# Fitting a minibinder to a tyrosine among lysines

The site on this bacterial DUF1643 domain-containing protein poses a mixed chemical problem. Its loops present a tyrosine and leucines alongside several lysines, so a binder must cover nonpolar surface while accommodating flexible, positively charged side chains that are comfortable in water. The starting design is a helical minibinder of 63 residues. All structures and binding effects described here are computed, and none is measured.

Target sequence: MRKGTDRSGAIFSDCENYRYSLWRIWDDDRPYVAFIGLNPSTADELKDDPTVARCRRYAEAWNYGGMYMLNLFAFRATQPEVMKGAKDPVGRDNDKRIMSVVKEAGLVMAIWGNHGAHRNRSVEVMGWLKNLNCLKVNKSGEPCHPLYLKKNLKPKPFAGVQRLKARVPA

Starting binder sequence: SPTRSRRVLAAAVRTGSPAVIVDVLDRHQDDGDPDIARRINDPDFTNALVDGDFAEAARILLQ

A model of the two together, with the target as the first chain:
């Protein structure tokens, strides 16, 4: 269910328990940044939450014309423990939406934090992505959540290949 | 003992308000104080904030 405008909008599931993407576009003549977070919080087609607001500031500082917020898990919750308890935290249409948005992105940023390891999801999603970037890396090897990081950080390559876990030998 | 700046940051962290915490951290990152910079750039600090463990985040600032 698409809500909002071409410049400020979001796509939700019909039940509204899932948000598959959110966008803010301020300059159509420049590419956008695709951020991949943990899961949606309170932001919608009109209202930013603190994380979306921070990501917008980063994209503006890096001279991009817009941003998309995507998530490892599309299930809407303000606390990770609520999302982790959901029967289907990913959501049916999430993988397709991630792939379609990142295809046209000028920059793809991993920002999902330590909880991205839940259900091996960060490893799974990194298997589809190329040229992934981050702001900073946690001791766990997961990318840092952006909200409380320095405002003047710049994207750096994220070593996704080294983070892929081989459950079964080739 | 912790400096006045570290105590001010710890008080802001204890509010638990993302807007207050972001504002105070942004103001202090340009401070040039290496003791502050080291602590606020520690991933353990920022992860405590993300997890809502503001007591642990404040402890890291004051240790």
């Amino acid at each position: 269910m698409r809500k909002g405008t071409d410049r400020s909008g979001a796509i939700f599931s019909d039940c509204e328990n899932y948000r598959y993407s959110l966008w803010r576009i301020w300059d159509d003549d420049r590419p956008y940044v695709a951020f991949i977070g943990l899961n949606p919080s309170t932001a919608d087609e009109l209202k930013d939450d603190p994380t979306v607001a921070r990501c917008r500031r980063y994209a503006e500082a890096w001279n991009y014309g817009g941003m998309y917020m995507l998530n490892l898990f599309a299930f809407r919750a303000t606390q990770p423990e609520v999302m982790k308890g959901a029967k289907d935290p990913v959501g049916r249409d999430n993988d397709k939406r991630i792939m379609s948005v990142v295809k046209e992105a000028g920059l793809v940023m991993a920002i999902w934090g330590n909880h991205g390891a839940h259900r091996n999801r960060s490893v799974e999603v990194m298997g589809w992505l190329k040229n992934l970037n981050c702001l900073k890396v946690n001791k766990s090897g997961e990318p840092c959540h952006p909200l409380y990081l320095k405002k003047n950080l710049k994207p750096k390559p994220f070593a996704g290949v080294q983070r892929l876990k081989a459950r079964v030998p080739a | 003992s912790p400096t006045r700046s570290r105590r001010v940051l710890a008080a802001a962290v204890r509010t638990g308000s993302p807007a207050v915490i972001v504002d105070v951290l942004d103001r202090h990152q340009d401070d040039g104080d290496p003791d502050i910079a080291r602590r606020i750039n520690d991933p353990d600090f920022t992860n405590a904030l993300v997890d809502g463990d503001f007591a642990e985040a404040a402890r890291i600032l004051l240790q």

The binder's I21, V22 and L25 on helix 2, and T46, L49 and V50 on helix 4, gather around target Y148. Nearby, binder D26, D30 and D44 form salt bridges with target R54, K151 and K139, respectively. Each variant is made from, and compared with, the best design so far, called the parent.

## Around target Y148 and N138

The first variant changes T to M at position 46, where the binder's threonine rests against target Y148 and L149. Predicted binding is weaker. Methionine still touches both, and binder P43 now meets target K139, but binder D26 loses its packing against target K151 and binder N41 loses its hold on target K136 and K150. The longer side chain may nudge the neighbouring interface out of place.

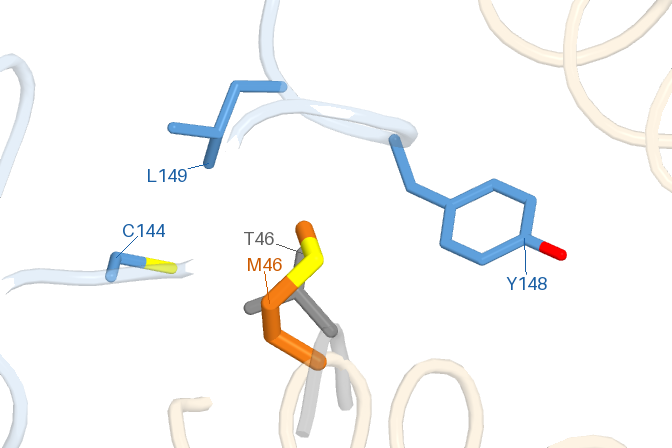
T to M at binder position 46, with the old side chain in gray, the new one in orange, and target C144, Y148 and L149 in blue. Each close-up shows one of several predicted models, with close polar atoms joined by dashes; only those that persist from model to model count as bonds in the text.

The next variant combines L to I at position 25 with L to V at position 49. Both binder leucines lie against target Y148. Predicted binding is far weaker, and no reliable bound arrangement emerges. Both replacements branch close to the backbone, which may suit these helices and their packing poorly, though this variant cannot separate their effects.

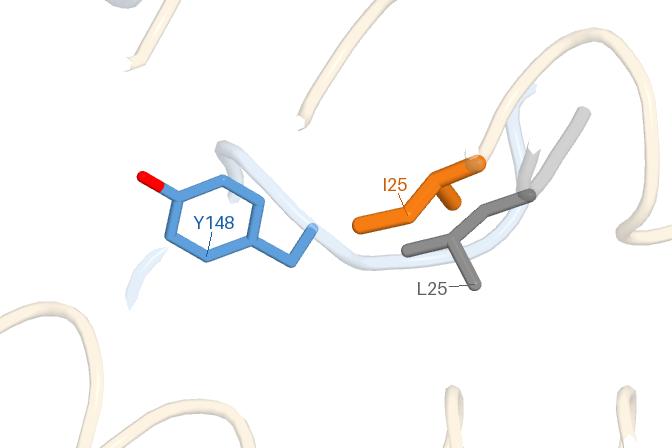
L to I at binder position 25, shown with target Y148.

Binder I21 also touches target Y148, and here the substitution is I to M at position 21. The result is much weaker predicted binding. The binder cannot be placed with confidence, so its new contacts are unknown. Perhaps flexible methionine fails to reproduce the compact shape of isoleucine.

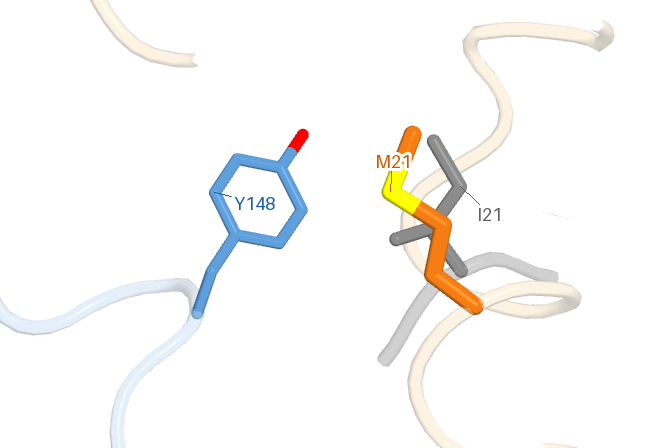
I to M at binder position 21 beside target Y148, with the variant overlaid on the parent's pose.

L to I at position 25 now appears alone, changing one of the binder's leucines against target Y148. Binding is predicted to be weaker. Isoleucine still reaches the tyrosine, but binder T46 no longer does. Since leucine and isoleucine are isomers, the likely issue is shape: moving a branch can alter how neighbours share the ring.

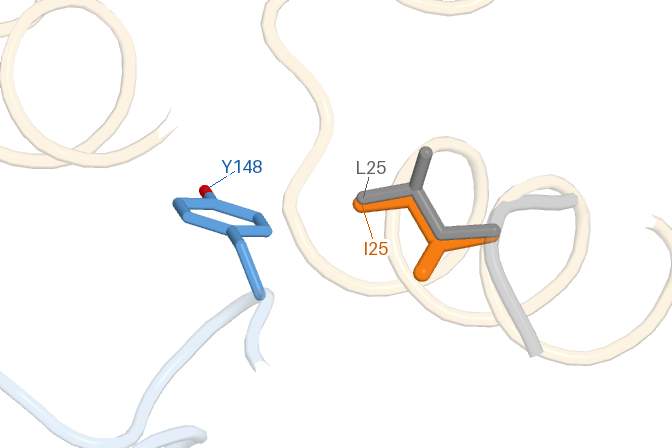
The single substitution L to I at binder position 25, with target Y148.

Another variant changes I to F at position 21, replacing an aliphatic contact to target Y148 with an aromatic side chain. Predicted binding is far weaker, with no dependable model of the complex. Aromatic rings can pack well together, but they need room and a suitable angle. Taken with the methionine result, this suggests that being hydrophobic is not enough here.

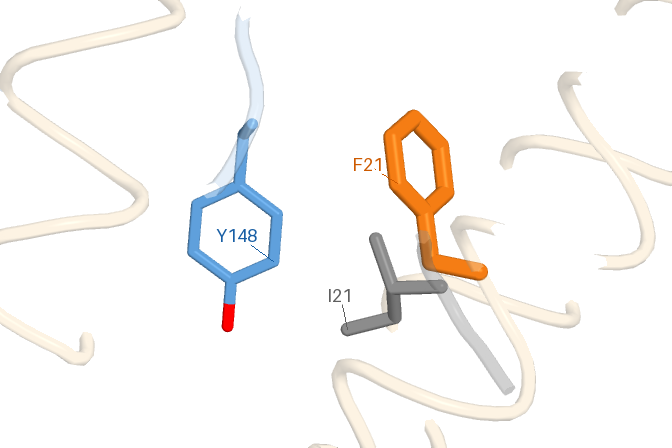
I to F at binder position 21 near target Y148, with the variant superimposed on the parent's pose.

On helix 4, binder V50 sits against target H145 and Y148. Changing V to K at position 50 makes predicted binding much weaker and leaves the binder's placement uncertain. A plausible reason is the cost of putting a long, charged side chain into a packed spot on an already positive surface.

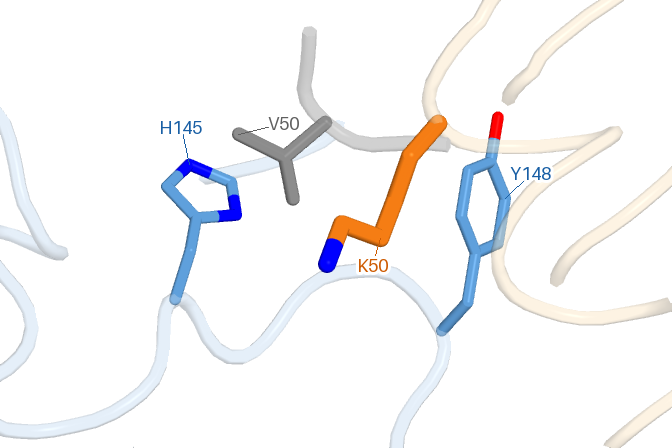
V to K at binder position 50, with target H145 and Y148.

Binder N47 forms a hydrogen bond with target N138. With N to L at position 47, predicted binding is far weaker. There is no trustworthy pose to inspect, but leucine, although similar in size, has no side-chain donor or acceptor. Losing the polar pairing probably matters. The starting design remains the parent.

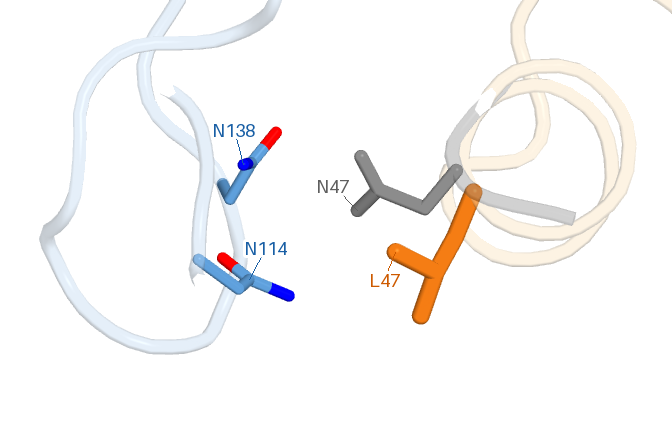
N to L at binder position 47, with target N114 and N138.

## The loops bearing target K136 and K150

On helix 3, binder N41 hydrogen-bonds through its backbone to target K136 and leans against target K150. The substitution is N to D at position 41. Predicted binding is stronger, and this variant becomes the parent. Aspartate keeps the backbone bond and adds a salt bridge to K136, although the packing against K150 drops away. The gain likely comes from adding a complementary charge with almost no change in shape.

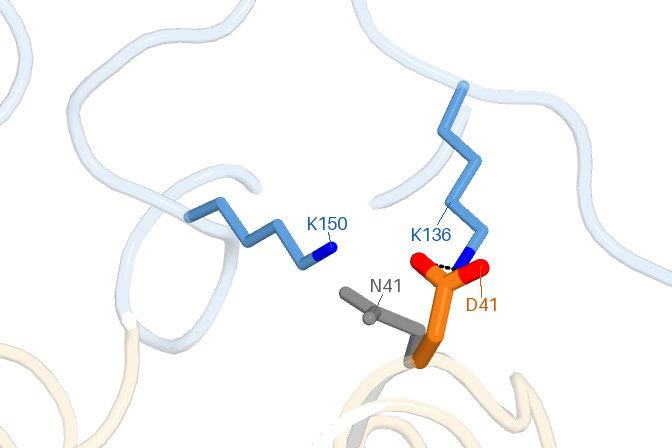
N to D at binder position 41, with target K136 and K150.

The next variant pairs Q to E at position 29 with A to L at position 37. Binder Q29 touches target K150 and hydrogen-bonds to the backbone of target K151, while binder A37 has no consistent contact. Together they give stronger predicted binding, and both are carried forward. Binder E29 keeps the glutamine's contacts, adds packing against target K151 and N152, and hydrogen-bonds to both the backbone and side chain of N152. Binder L37 only grazes target K150, which binder D41 now also rests against. The richer network makes glutamate a tempting explanation, but neither substitution is tested alone, so the credit belongs to the pair.

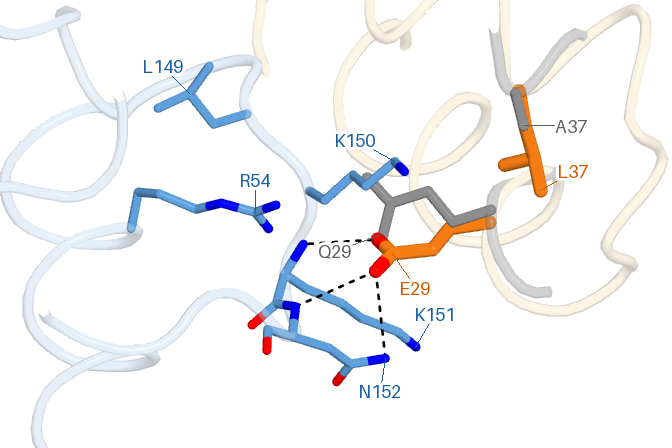
Q to E at binder position 29 and A to L at position 37, with target R54, L149, K150, K151 and N152.

Binder I40 has no persistent contact with the target in this parent. Changing I to L at position 40 weakens predicted binding. Leucine reaches target K150, but binder D41 stops packing against that lysine and binder E29 loses its hydrogen bond to the side chain of target N152. The new contact seems to come at the expense of more useful ones.

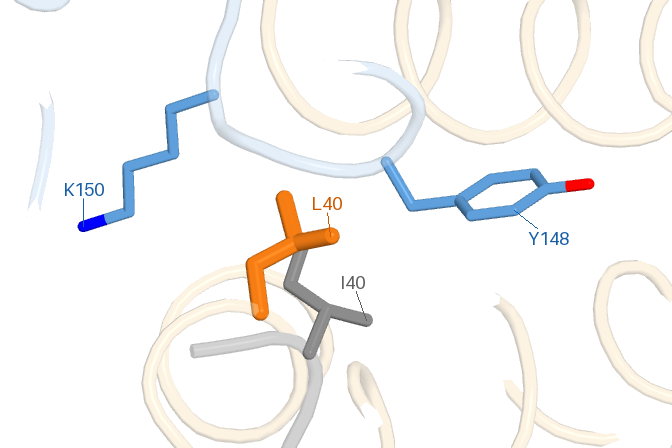
I to L at binder position 40, with target Y148 and K150.

In the current parent, binder D41 forms salt bridges with target K136 and K150, packs against K150 and retains its backbone bond to K136. With D to S at position 41, predicted binding is far weaker. Serine keeps only the backbone bond. Elsewhere, binder E29 loses its bond to the backbone of target N152, while binder D51 regains a hydrogen bond to target H115 seen in the starting design. Both neutral residues examined at position 41 fare worse than aspartate, which points to the value of its charge.

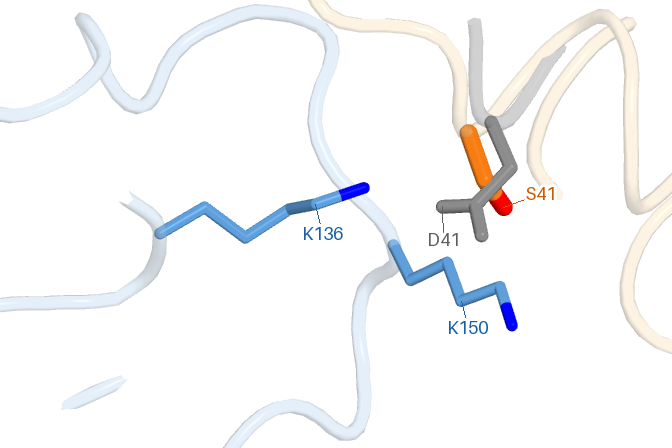
D to S at binder position 41, with target K136 and K150.

## The binder's leucines beside target Y148

Binder L25 still lies against target Y148, and the next substitution is L to W at position 25. Predicted binding is much weaker, and the complex has no well-defined arrangement. Tryptophan may simply be too bulky. Since isoleucine also fares worse, the position appears sensitive to both size and branching.

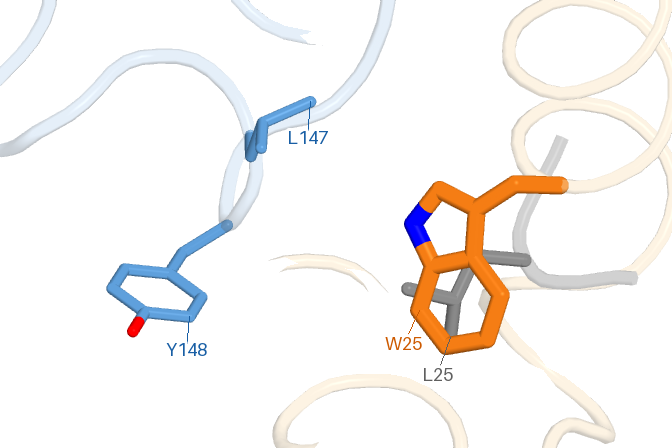
L to W at binder position 25, with target L147 and Y148.

Binder L49 meets the same tyrosine from helix 4. Changing L to I at position 49 gives far weaker predicted binding. Isoleucine still touches target Y148, so the contacts do not explain the loss. Its lower preference for helices, or a subtle packing mismatch, could contribute.

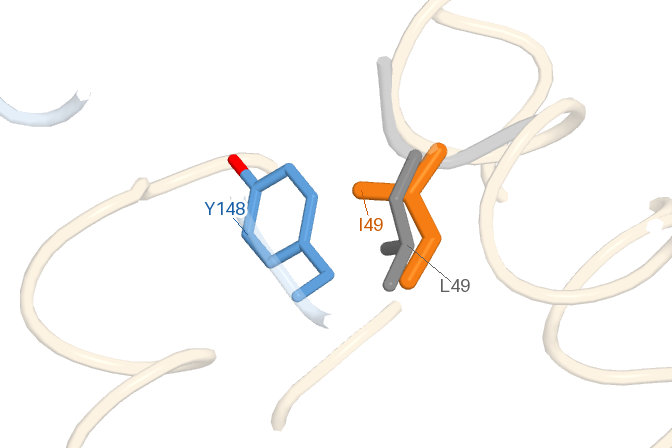
L to I at binder position 49, with target Y148.

## The polar rim, around target K139 and N152

Near the beginning of helix 4, binder P43 makes no lasting contact with the target. The variant with P to T at position 43 has stronger predicted binding and becomes the parent. Threonine now packs against target K136, the lysine already paired with binder D41. That contact may account for the gain, though removing proline also frees the backbone and could let the helix settle differently.

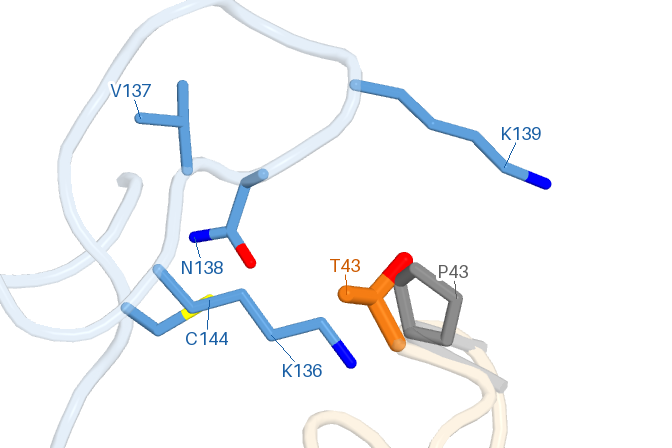
P to T at binder position 43, with target K136, V137, N138, K139 and C144.

Next, E to H at position 29 comes together with L to I at position 49. Binder E29 packs against target K150 and K151 and hydrogen-bonds to K151 and N152, while binder L49 touches target Y148. Predicted binding is far weaker. Histidine retains only the K150 contact, and isoleucine stays on Y148. Binder I40, which reaches K150 in this parent, loses that contact, and binder D41 loses both its K150 packing and its salt bridge to target K136. The bond from binder D51 to target H115 returns. The thinner polar network may hurt, but the substitution at position 49 is damaging alone in the previous parent, so histidine's share is unclear.

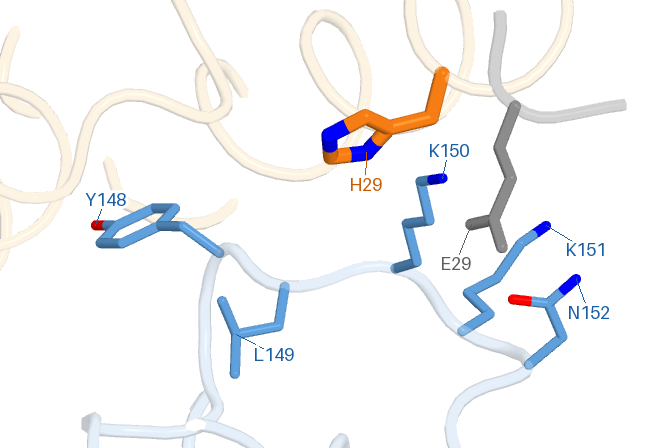
E to H at binder position 29, with target Y148, L149, K150, K151 and N152.

Binder D44 forms a salt bridge with target K139. Changing D to E at position 44 leaves predicted binding about the same, and the parent is kept. The longer glutamate only brushes the lysine. Negative charge in this neighbourhood may matter more than the exact geometry of the bridge.

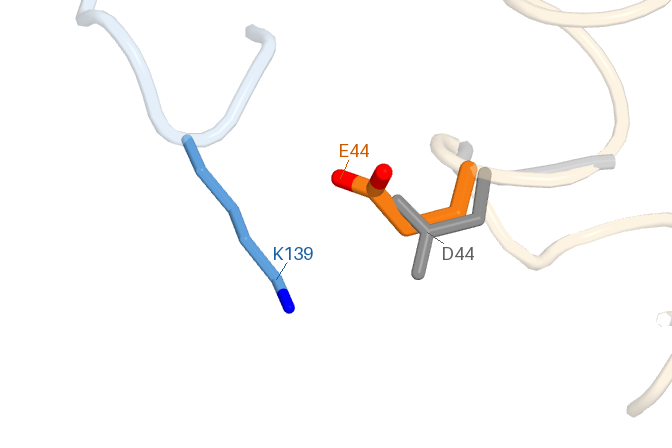
D to E at binder position 44, with target K139.

The same partner of target K139 is then changed from D to L at position 44. Predicted binding is much weaker. Leucine finds no stable contact, and the binder shifts: its P18 and V22 meet target D49 and A53, respectively, and the backbone of its A19 hydrogen-bonds to target R57. Meanwhile, binder I21 and V22 leave target Y148, and V22 also leaves target L147. Given that glutamate is tolerated, an acidic residue here probably helps keep the binder aligned.

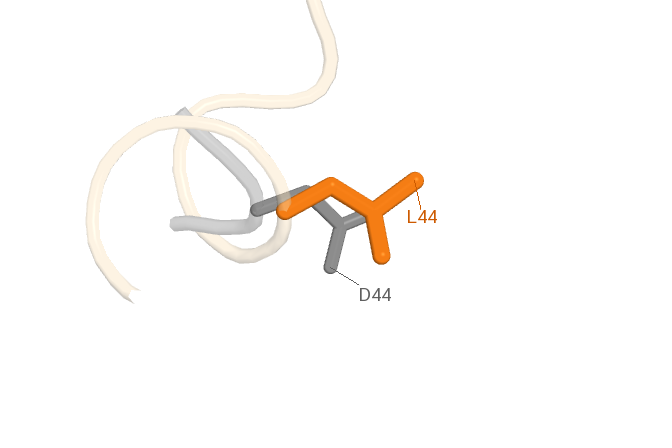
D to L at binder position 44, with the parent overlaid on the new pose and no target residue near enough to be drawn.

## The interface as a whole

The best design carries Q to E at position 29, A to L at position 37, N to D at position 41 and P to T at position 43. Its predicted binding is far stronger than that of the starting design, and its interface is modelled with confidence.

Final binder sequence: SPTRSRRVLAAAVRTGSPAVIVDVLDRHEDDGDPDILRRIDDTDFTNALVDGDFAEAARILLQ

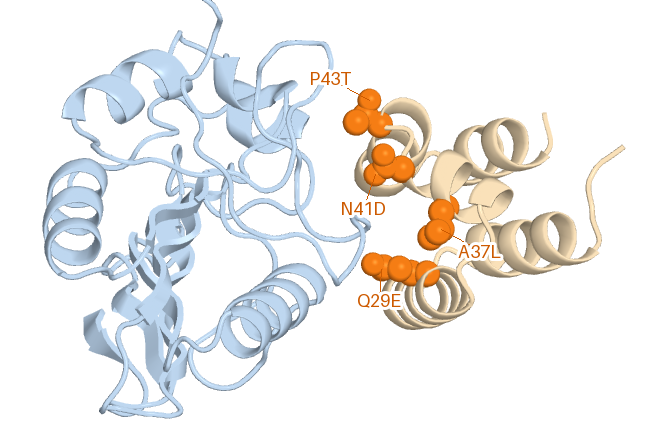
The final complex, with the target in pale blue, the binder in pale orange and side chains that differ from the start as orange spheres.

The predictions favor a closely fitted, mostly nonpolar cradle for target Y148, with isoleucine at binder position 21, leucines at 25 and 49, threonine at 46 and valine at 50. Binder V22 belongs to this cradle too, although it is never varied. Every substitution tried in the cradle weakens predicted binding, so added length, bulk, charge and altered branching all look risky.

Around it, the predictions favor acidic and polar partners for the target's loops: aspartate at binder position 41 for target K136 and K150, either acid at 44 near target K139, threonine at 43 against K136, and asparagine at 47 for target N138. Glutamate at 29 is favored in combination with leucine at 37, and isoleucine is preferred to leucine at 40. Binder D26 and D30 supply further salt bridges whose importance is untested. The changes to avoid on this rim are those that remove an acid beside a lysine, make a hydrogen-bonding side chain nonpolar, or gain a new contact by disturbing the existing network.